The starting design is a nanobody (VHH) modelled against a tail assembly chaperone from Alphaproteobacteria. Its CDR loops sit on the target's helices, while the target's lysine-rich C-terminal tail runs along the framework and part of CDR3. Nothing here is measured in a lab: the structures are predicted, and each effect is judged from the computed interface.

Target sequence: MSNKVKGKIDFDVDGETYTLQFTANGFCELEAESGLTPGQFLKRLEDRGDEDLSFKDVRLLFWAGLQEHHEDLTQRDAGRLITDIGGIVVALEKLGEAVNLSMPDAPKGGKGKAGKKPAKRTQTGRRSSKAG

Starting design: EVQLVESGGGLVQPGGSLRLSCAASGFFFAFYTMSWVRQAPGKGLEWIGRIESFGSTDYNPSLQSLVTISRDNSKNTLYLQMNSLRAEDTATYYCAREDVSKNTFDYWGQGTTVTVSS

Predicted structure:
């Protein structure tokens, strides 16, 4: 269950709770490791195109978001946690949520109105009678 | 504020091809799995397929030979290429952002209408 109070995203691995939260401290660590301001880092990650996405940069961002509450975790520990929560796609979604809570105006392709908000994805085909 | 805007719909003859676009804004597009969904007149929603942040695709098996999903993260744009269109492909086409952890769609576009008719 996620805890979104004060920009926190909680997740559990093997009975331990980890907290992802971008604070000034985490952003300072990100800047120290990357040589880029947080905004520059996020823009680099976003602007790389679909074949240039850097796993190192994703892991570094995830590690930075863990620093406020888990300062003893290494970048390799963050990599293992990414695997444990379900892989890089899940990690990216948690990162997008956590960054948005802490930097609502960070570069992310502009702003606009919300579209329709459906309850869930619809699948067609054989899934309903074959699920199980 | 999250926004998804589809475009590229219109009238196309049977056997024709069409590429739809979805312009995304208000979120880090590169971080999210995106889907295409369609709704034919008087029918329910039909999932077409998805593309993950790293470019991996997954398609509705009944449509797999007819469609290709791609994305350009530098332009915050999702694409749907459709080939060999038939009258039954007449529908409103929507792009949607996935919430993979909850196996749901949290934002949808307004849709673009494709009519396949001579």
């Amino acid at each position: 269950m996620s805890n979104k109070v004060k920009g926190k995203i909680d997740f559990d691995v093997d009975g331990e709770t980890y907290t992802l939260q971008f604070t000034a401290n985490g952003f300072c660590e990100l800047e120290a490791e990357s040589g880029l301001t947080p905004g520059q880092f996020l823009k680099r990650l976003e602007d790389r195109g679909d074949e240039d996405l850097s796993f190192k940069d994703v892991r570094l961002l995830f590690w930075a978001g863990l620093q406020e509450h888990h300062e003893d975790l290494t970048q390799r520990d963050a990599g293992r946690l990414i695997t444990d929560i379900g892989g890089i796609v899940v990690a990216l979604e948690k990162l997008g949520e956590a960054v948005n809570l802490s930097m609502p105006d960070a570069p992310k392709g502009g702003k606009g109105k919300a579209g329709k908000k459906p309850a869930k994805r619809t699948q067609t085909g054989r899934r309903s009678s074959k699920a199980g | 504020e999250v926004q998804l805007v589809e475009s590229g719909g219109g009238l196309v003859q049977p056997g024709g091809s069409l590429r739809l676009s979805c312009a995304a804004s208000g979120f880090f597009f590169a971080f999210y799995t995106m889907s295409w969904v369609r709704q034919a007149p008087g029918k329910g929603l039909e999932w077409i397929g998805r593309i993950e942040s790293f470019g991996s695709t997954d398609y509705n098996p009944s449509l797999q030979s007819l469609v290709t999903i791609s994305r350009d993260n530098s332009k915050n744009t999702l694409y749907l290429q459709m080939n060999s269109l038939r009258a039954e492909d007449t529908a409103t086409y929507y792009c949607a952002r996935e919430d993979v952890s909850k196996n749901t769609f949290d934002y949808w576009g307004q849709g673009t209408t494709v009519t396949v008719s001579s």

Numbering is sequential along each chain, not by an antibody scheme. CDR1 lies by target L45, L92 and G96, CDR2 by target L53 and V89, and CDR3 by target E93 and R121. Every swap is in the binder, and each variant is built on and compared with the incumbent, the best design so far.

F31Y/D99Y alters a ring resting among target L45, L61, L92, L95 and G96, and an aspartate close to target E93. The variant is predicted to bind worse and is dropped. It yields no reliable pose. Burying a hydroxyl among leucines may be costly, though the two swaps cannot be separated.

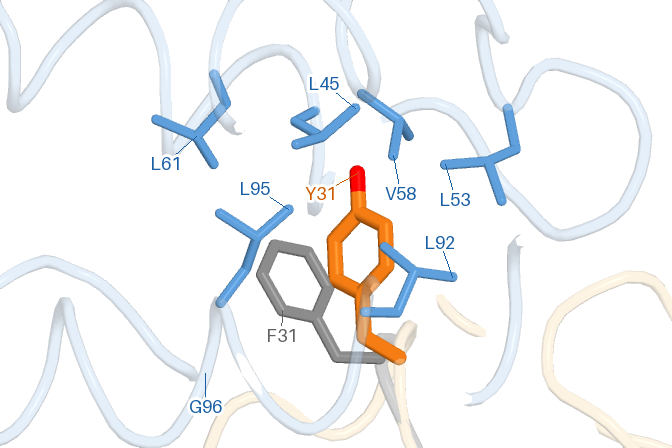
F31Y laid onto the starting pose near target L45, L61, L92 and L95, with the old side chain gray, the new one orange and target residues blue. Throughout, dashed lines are the polar contacts of just the one model drawn; some don't hold up in repeat predictions, and the text doesn't count them.

F28R replaces a CDR1 ring lying against target V99, A106 and P107. Predicted affinity rises sharply, and this becomes the incumbent. In a shifted pose, R28 forms a salt bridge with target E46 and lies along G96 and V99, while binder F31 also reaches E46. Arginine probably suits this spot because its long stem keeps nonpolar contact while its tip pairs with the acid.

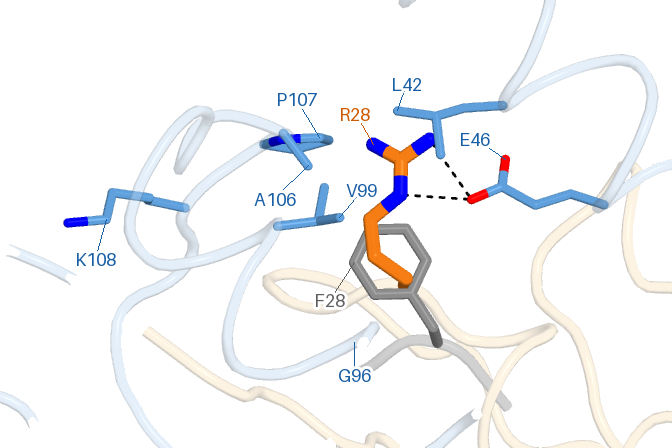
F28R with target E46, G96, V99, A106 and P107.

E52D shortens a CDR2 glutamate that only grazes target V89. The swap is computed to be strongly unfavorable, and the binder can no longer be placed with confidence. Since the charge is unchanged, reach may matter, but so faint a contact does not explain the size of the loss.

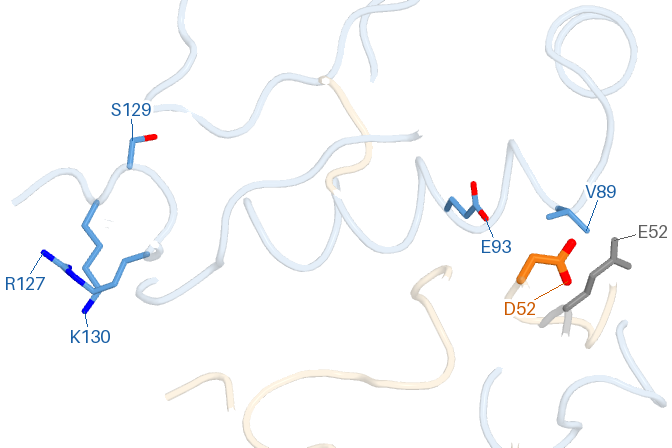
E52D with target V89, E93, R127 and K130.

F31A removes the ring that sits among the target's leucines and touches its E46 and G96. Predicted affinity falls steeply. No dependable pose emerges, and the likely reason is that a methyl group leaves this hydrophobic pocket mostly empty.

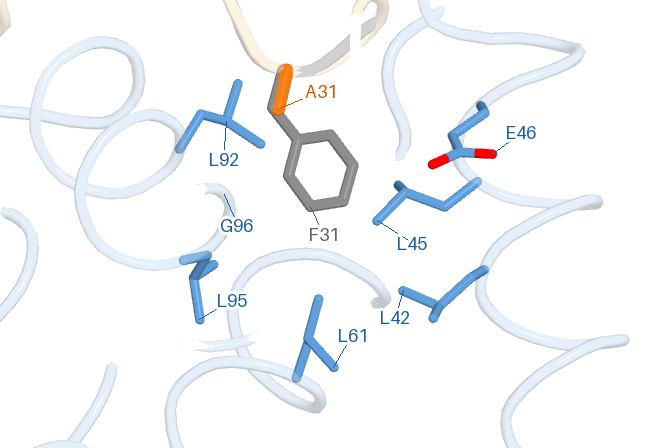
F31A laid onto the incumbent's pose, with target L45, L61, L92 and L95.

Y32K changes a CDR1 tyrosine that leans on target E93 and hydrogen bonds to the backbone of E97. It is predicted to be highly deleterious, with no trustworthy pose. Although lysine complements the nearby acids in charge, it apparently cannot stand in for a flat ring against the helix.

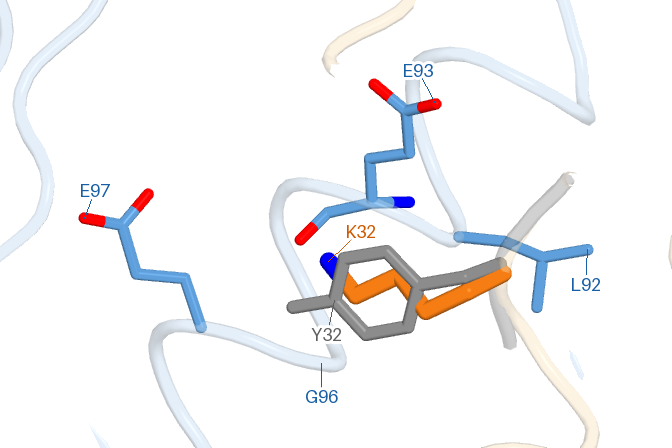
Y32K laid onto the incumbent's pose, with target E93, G96 and E97.

S53Y/F54L changes two CDR2 neighbors, a serine that brushes target L92 and a phenylalanine against target L53. The pair is predicted to diminish binding. Y53 contacts both leucines and hydrogen bonds to the backbone of target L45, and L54 still meets L53. Farther off, the binder's own L45 gains target R121, but binder E98 loses its salt bridge to R121 and F105 leaves target K120. Those losses may outweigh the local gains.

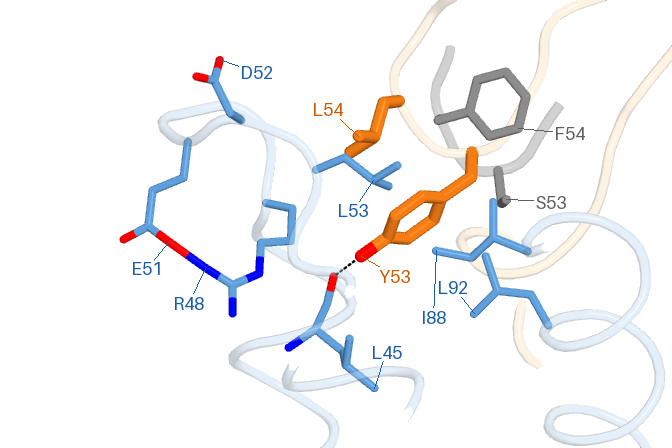
S53Y/F54L with target L45, L53, I88 and L92.

S101M lengthens a CDR3 serine in light contact with target V90 and E93. The swap is predicted to be neutral, so the incumbent stays. Methionine settles on V90, but the pose moves, parting binder R28 from target V99 and binder F105 from target K120. Gain and loss plausibly cancel.

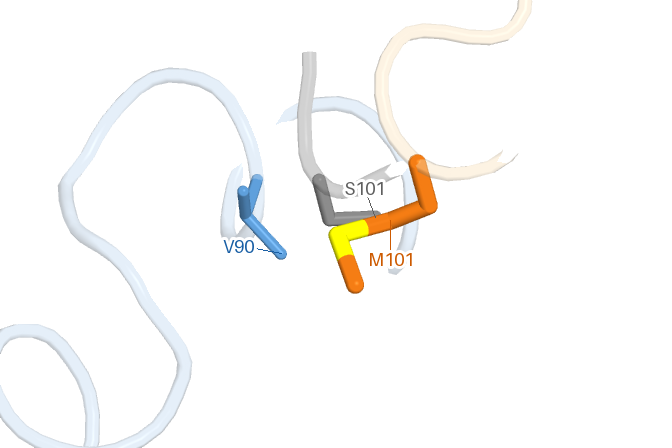
S101M with target V90.

E98D/F105K alters two CDR3 residues that hold the tail: E98 forms salt bridges with target R121 and R127, and F105 lies against P118, K120 and R121. This variant is predicted to bind better, and both swaps are carried forward. D98 only skims target E93, and K105 has no steady partner. The pose shifts, bringing binder F54 onto target L92 and framework Y94 onto target P118. Releasing part of the tail may allow a better overall fit, though neither swap can be credited alone.

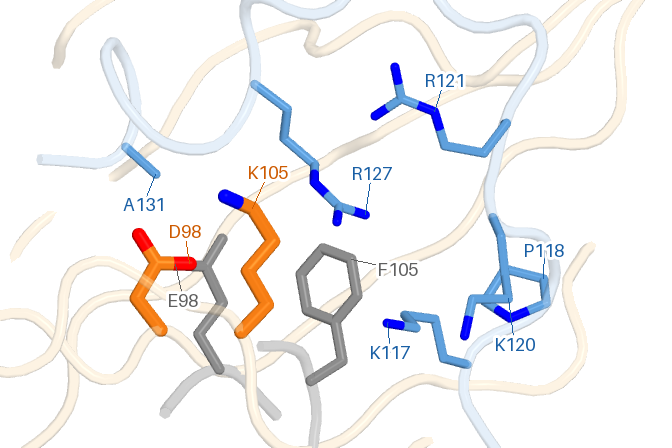
E98D/F105K with target P118, K120, R121 and R127.

A30Y/N103Y puts tyrosines in place of an alanine against target E46 and an asparagine that grazes target A131 and G132. The combination is computed to be very unfavorable. Y30 touches target L45, E46 and G49, while Y103 finds no lasting contact. As the pose changes, binder R28 loses target G96 and F54 loses L92, which suggests that bulk at position 30 pushes the loops out of place.

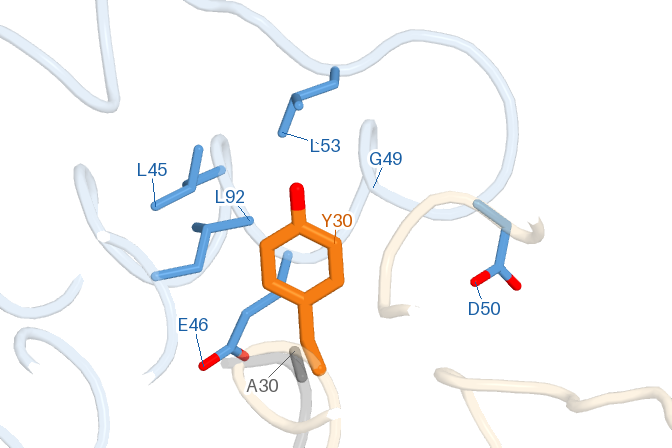
A30Y with target L45, E46 and G49.

F54V/D99I replaces a ring on target L53 and L92, and the aspartate beside target E93. Predicted affinity rises, making this the incumbent. V54 rests on target V89, and I99 makes only slight contact with E93. Binder S101 gains a hydrogen bond to E93 as V100 stops packing against it, and binder Y107 meets target A114. Relief of repulsion between two acids is a plausible contributor, as is the fit of the smaller valine.

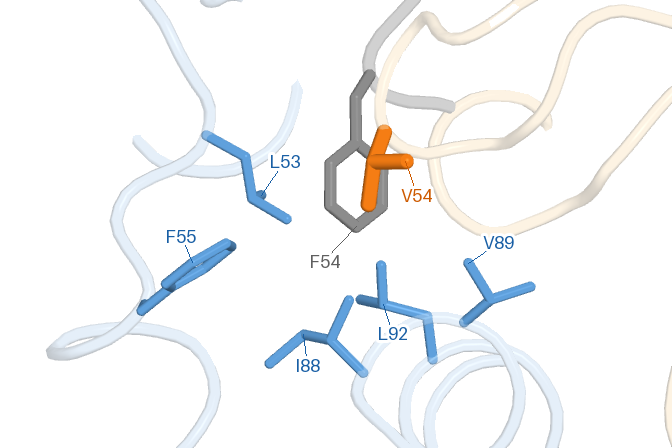
F54V with target L53, V89 and L92.

F31L puts an aliphatic side chain where the ring contacts target L45, E46, L61, L92, L95 and G96. It is predicted to bind much worse and gives no convincing pose. Hydrophobicity alone seems insufficient here, with the pocket probably needing the size and flat shape of phenylalanine.

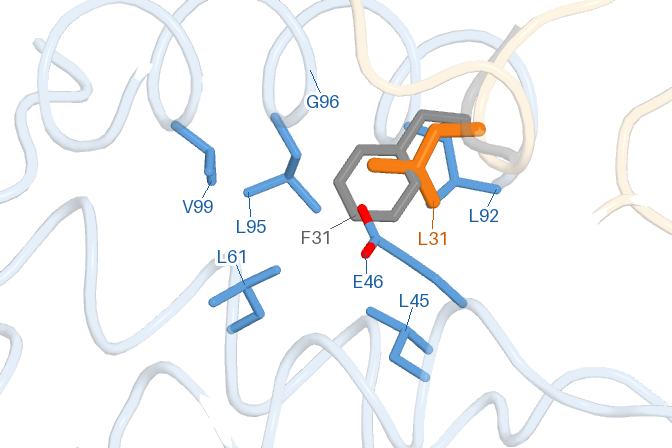
F31L laid onto the incumbent's pose, with target L45, L61, L92 and L95.

F27N/D98K changes a CDR1 residue whose backbone hydrogen bonds to target D105, and the aspartate that skims target E93. The pair is predicted to be severely deleterious, leaving the pose uncertain. The old contacts do not explain this. Either swap might disturb the shape of its own loop.

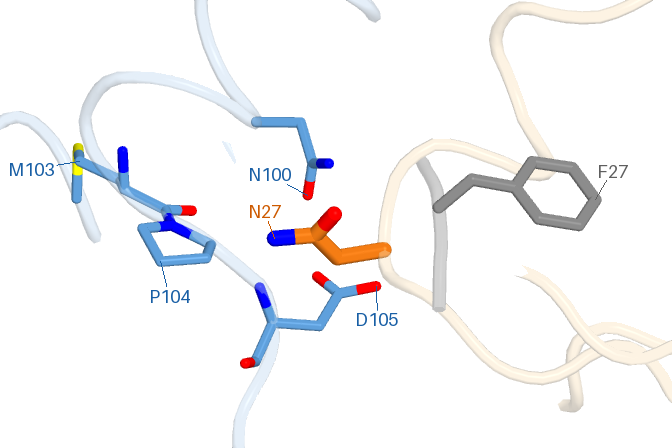
F27N laid onto the incumbent's pose, with target N100, M103 and D105.

Y32H exchanges the tyrosine, now against target E93 and G96 and bonded to the E97 backbone, for a smaller ring. Predicted affinity holds about level, and the swap is not kept. H32 retains only the E93 contact, while binder Q3, V5 and R28 gain packing on target K113, G112 and D105, respectively. Set beside Y32K, this suggests that the ring matters more than the hydrogen bond.

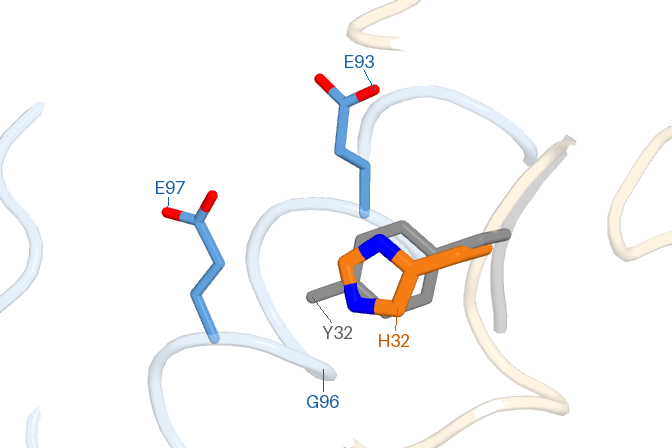
Y32H with target E93, G96 and E97.

V54L/I99R enlarges the valine on target V89 and puts a positive charge where isoleucine brushes target E93. Predicted affinity falls a long way, and no reliable pose is found. Leucine may fit poorly at position 54, having now appeared in two losing pairs, or arginine may be too large for position 99.

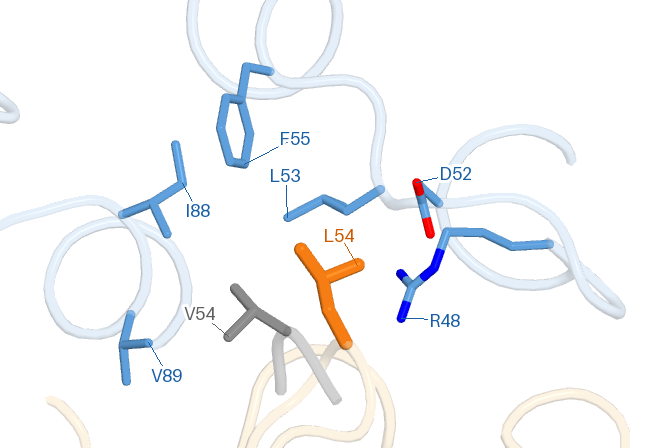
V54L laid onto the incumbent's pose, with target L53, I88 and V89.

R28I/E52G removes an arginine that now forms salt bridges with target E46 and D105, and a glutamate resting on target V89. Together they are predicted to diminish binding greatly. I28 touches E46 and V99 but cannot pair with a charge, G52 has no stable contact, and binder F31 loses E46 as the pose moves. The missing salt bridges are a likely cause, although E52D shows that position 52 is sensitive too.

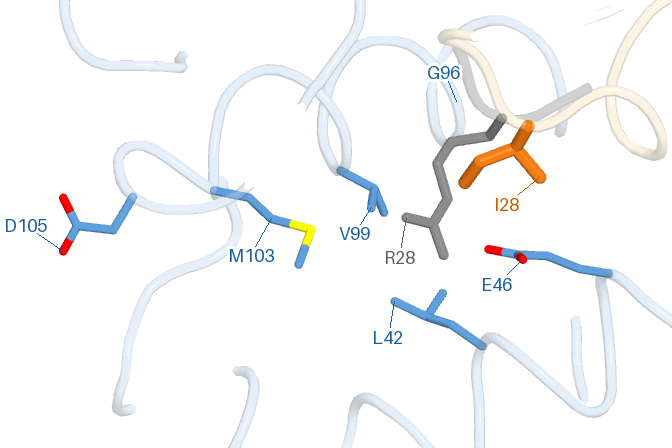
R28I with target E46, V99 and D105.

I99Q/Y107H alters the isoleucine at the edge of target E93 and a tyrosine on target A114. The computed effect is neutral, and the incumbent stands. Q99 still just reaches E93, H107 has no steady contact, and binder S101 slips off target V90 in an altered pose. Position 99 thus seems to accept an uncharged polar residue, and the Y107 contact looks dispensable.

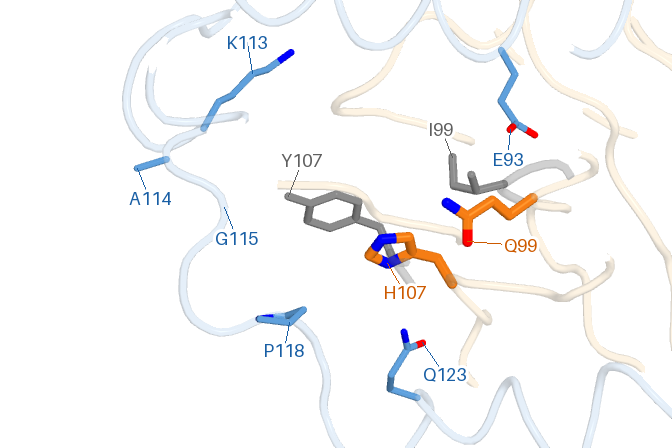
I99Q/Y107H with target E93, K113 and A114.

S53P/S101E replaces two serines: S53 hydrogen bonds through its backbone to target R48, and S101 touches target V90 and bonds to E93. The variant is predicted to bind about as well and is not adopted. P53 rests on target L92. E101 keeps V90 and the backbone bond to E93 and adds a salt bridge to target K94, but it also brings its charge near E93. That repulsion, and a shift that takes binder V54 off target V89, may offset the gains.

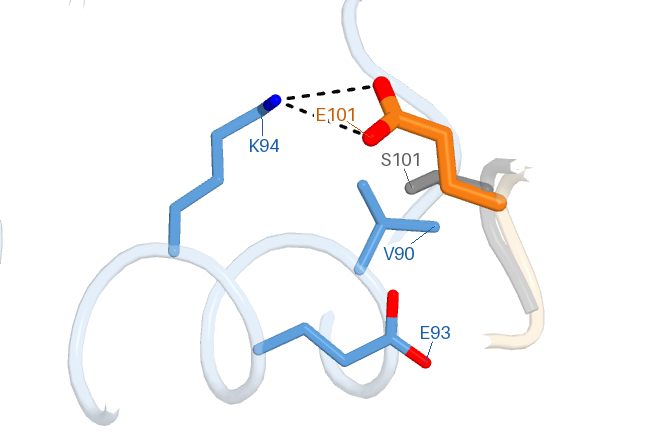
S101E with target V90, E93 and K94.

The best design overall carries F28R/F54V/E98D/D99I/F105K. It is predicted to bind far better than the start, and its interface is modelled with confidence.

Final design: EVQLVESGGGLVQPGGSLRLSCAASGFRFAFYTMSWVRQAPGKGLEWIGRIESVGSTDYNPSLQSLVTISRDNSKNTLYLQMNSLRAEDTATYYCARDIVSKNTKDYWGQGTTVTVSS

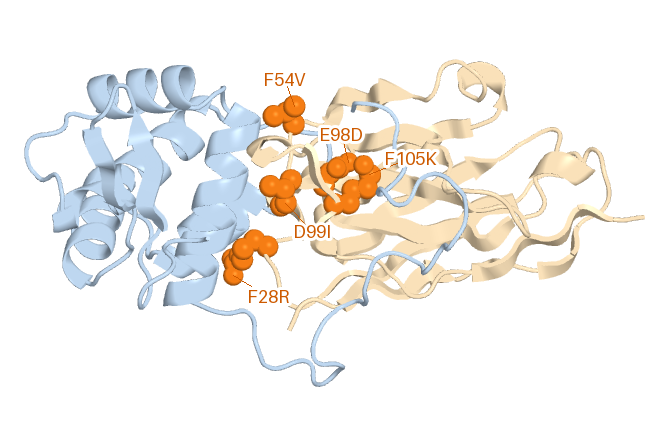
The whole final complex, with the target pale blue, the binder pale orange and the side chains that differ from the start as orange spheres.

Against this target, the predictions favor a binder anchored through CDR1: phenylalanine at 31 in the pocket formed by target L45, L61, L92 and L95, arginine at 28 pairing with target E46 and D105, and a ring at 32, tyrosine or histidine, against target E93. In CDR2 they favor glutamate at 52 and, on the evidence of paired swaps, valine at 54, both on target V89. Paired swaps also support an uncharged residue at 99 and aspartate at 98 together with lysine at 105. Binder positions 53, 101 and 107 tolerate some change, and the target's tail is held largely by framework residues such as W108.

The predictions argue against shrinking the side chain at 31 or 52 and against lysine at 32. Less certainly, because each comes with a second swap, they disfavor asparagine at 27, isoleucine at 28, tyrosine at 30, 31 or 53, leucine at 54, and a positive charge at 98 or 99, even with the target's acidic E93 close by.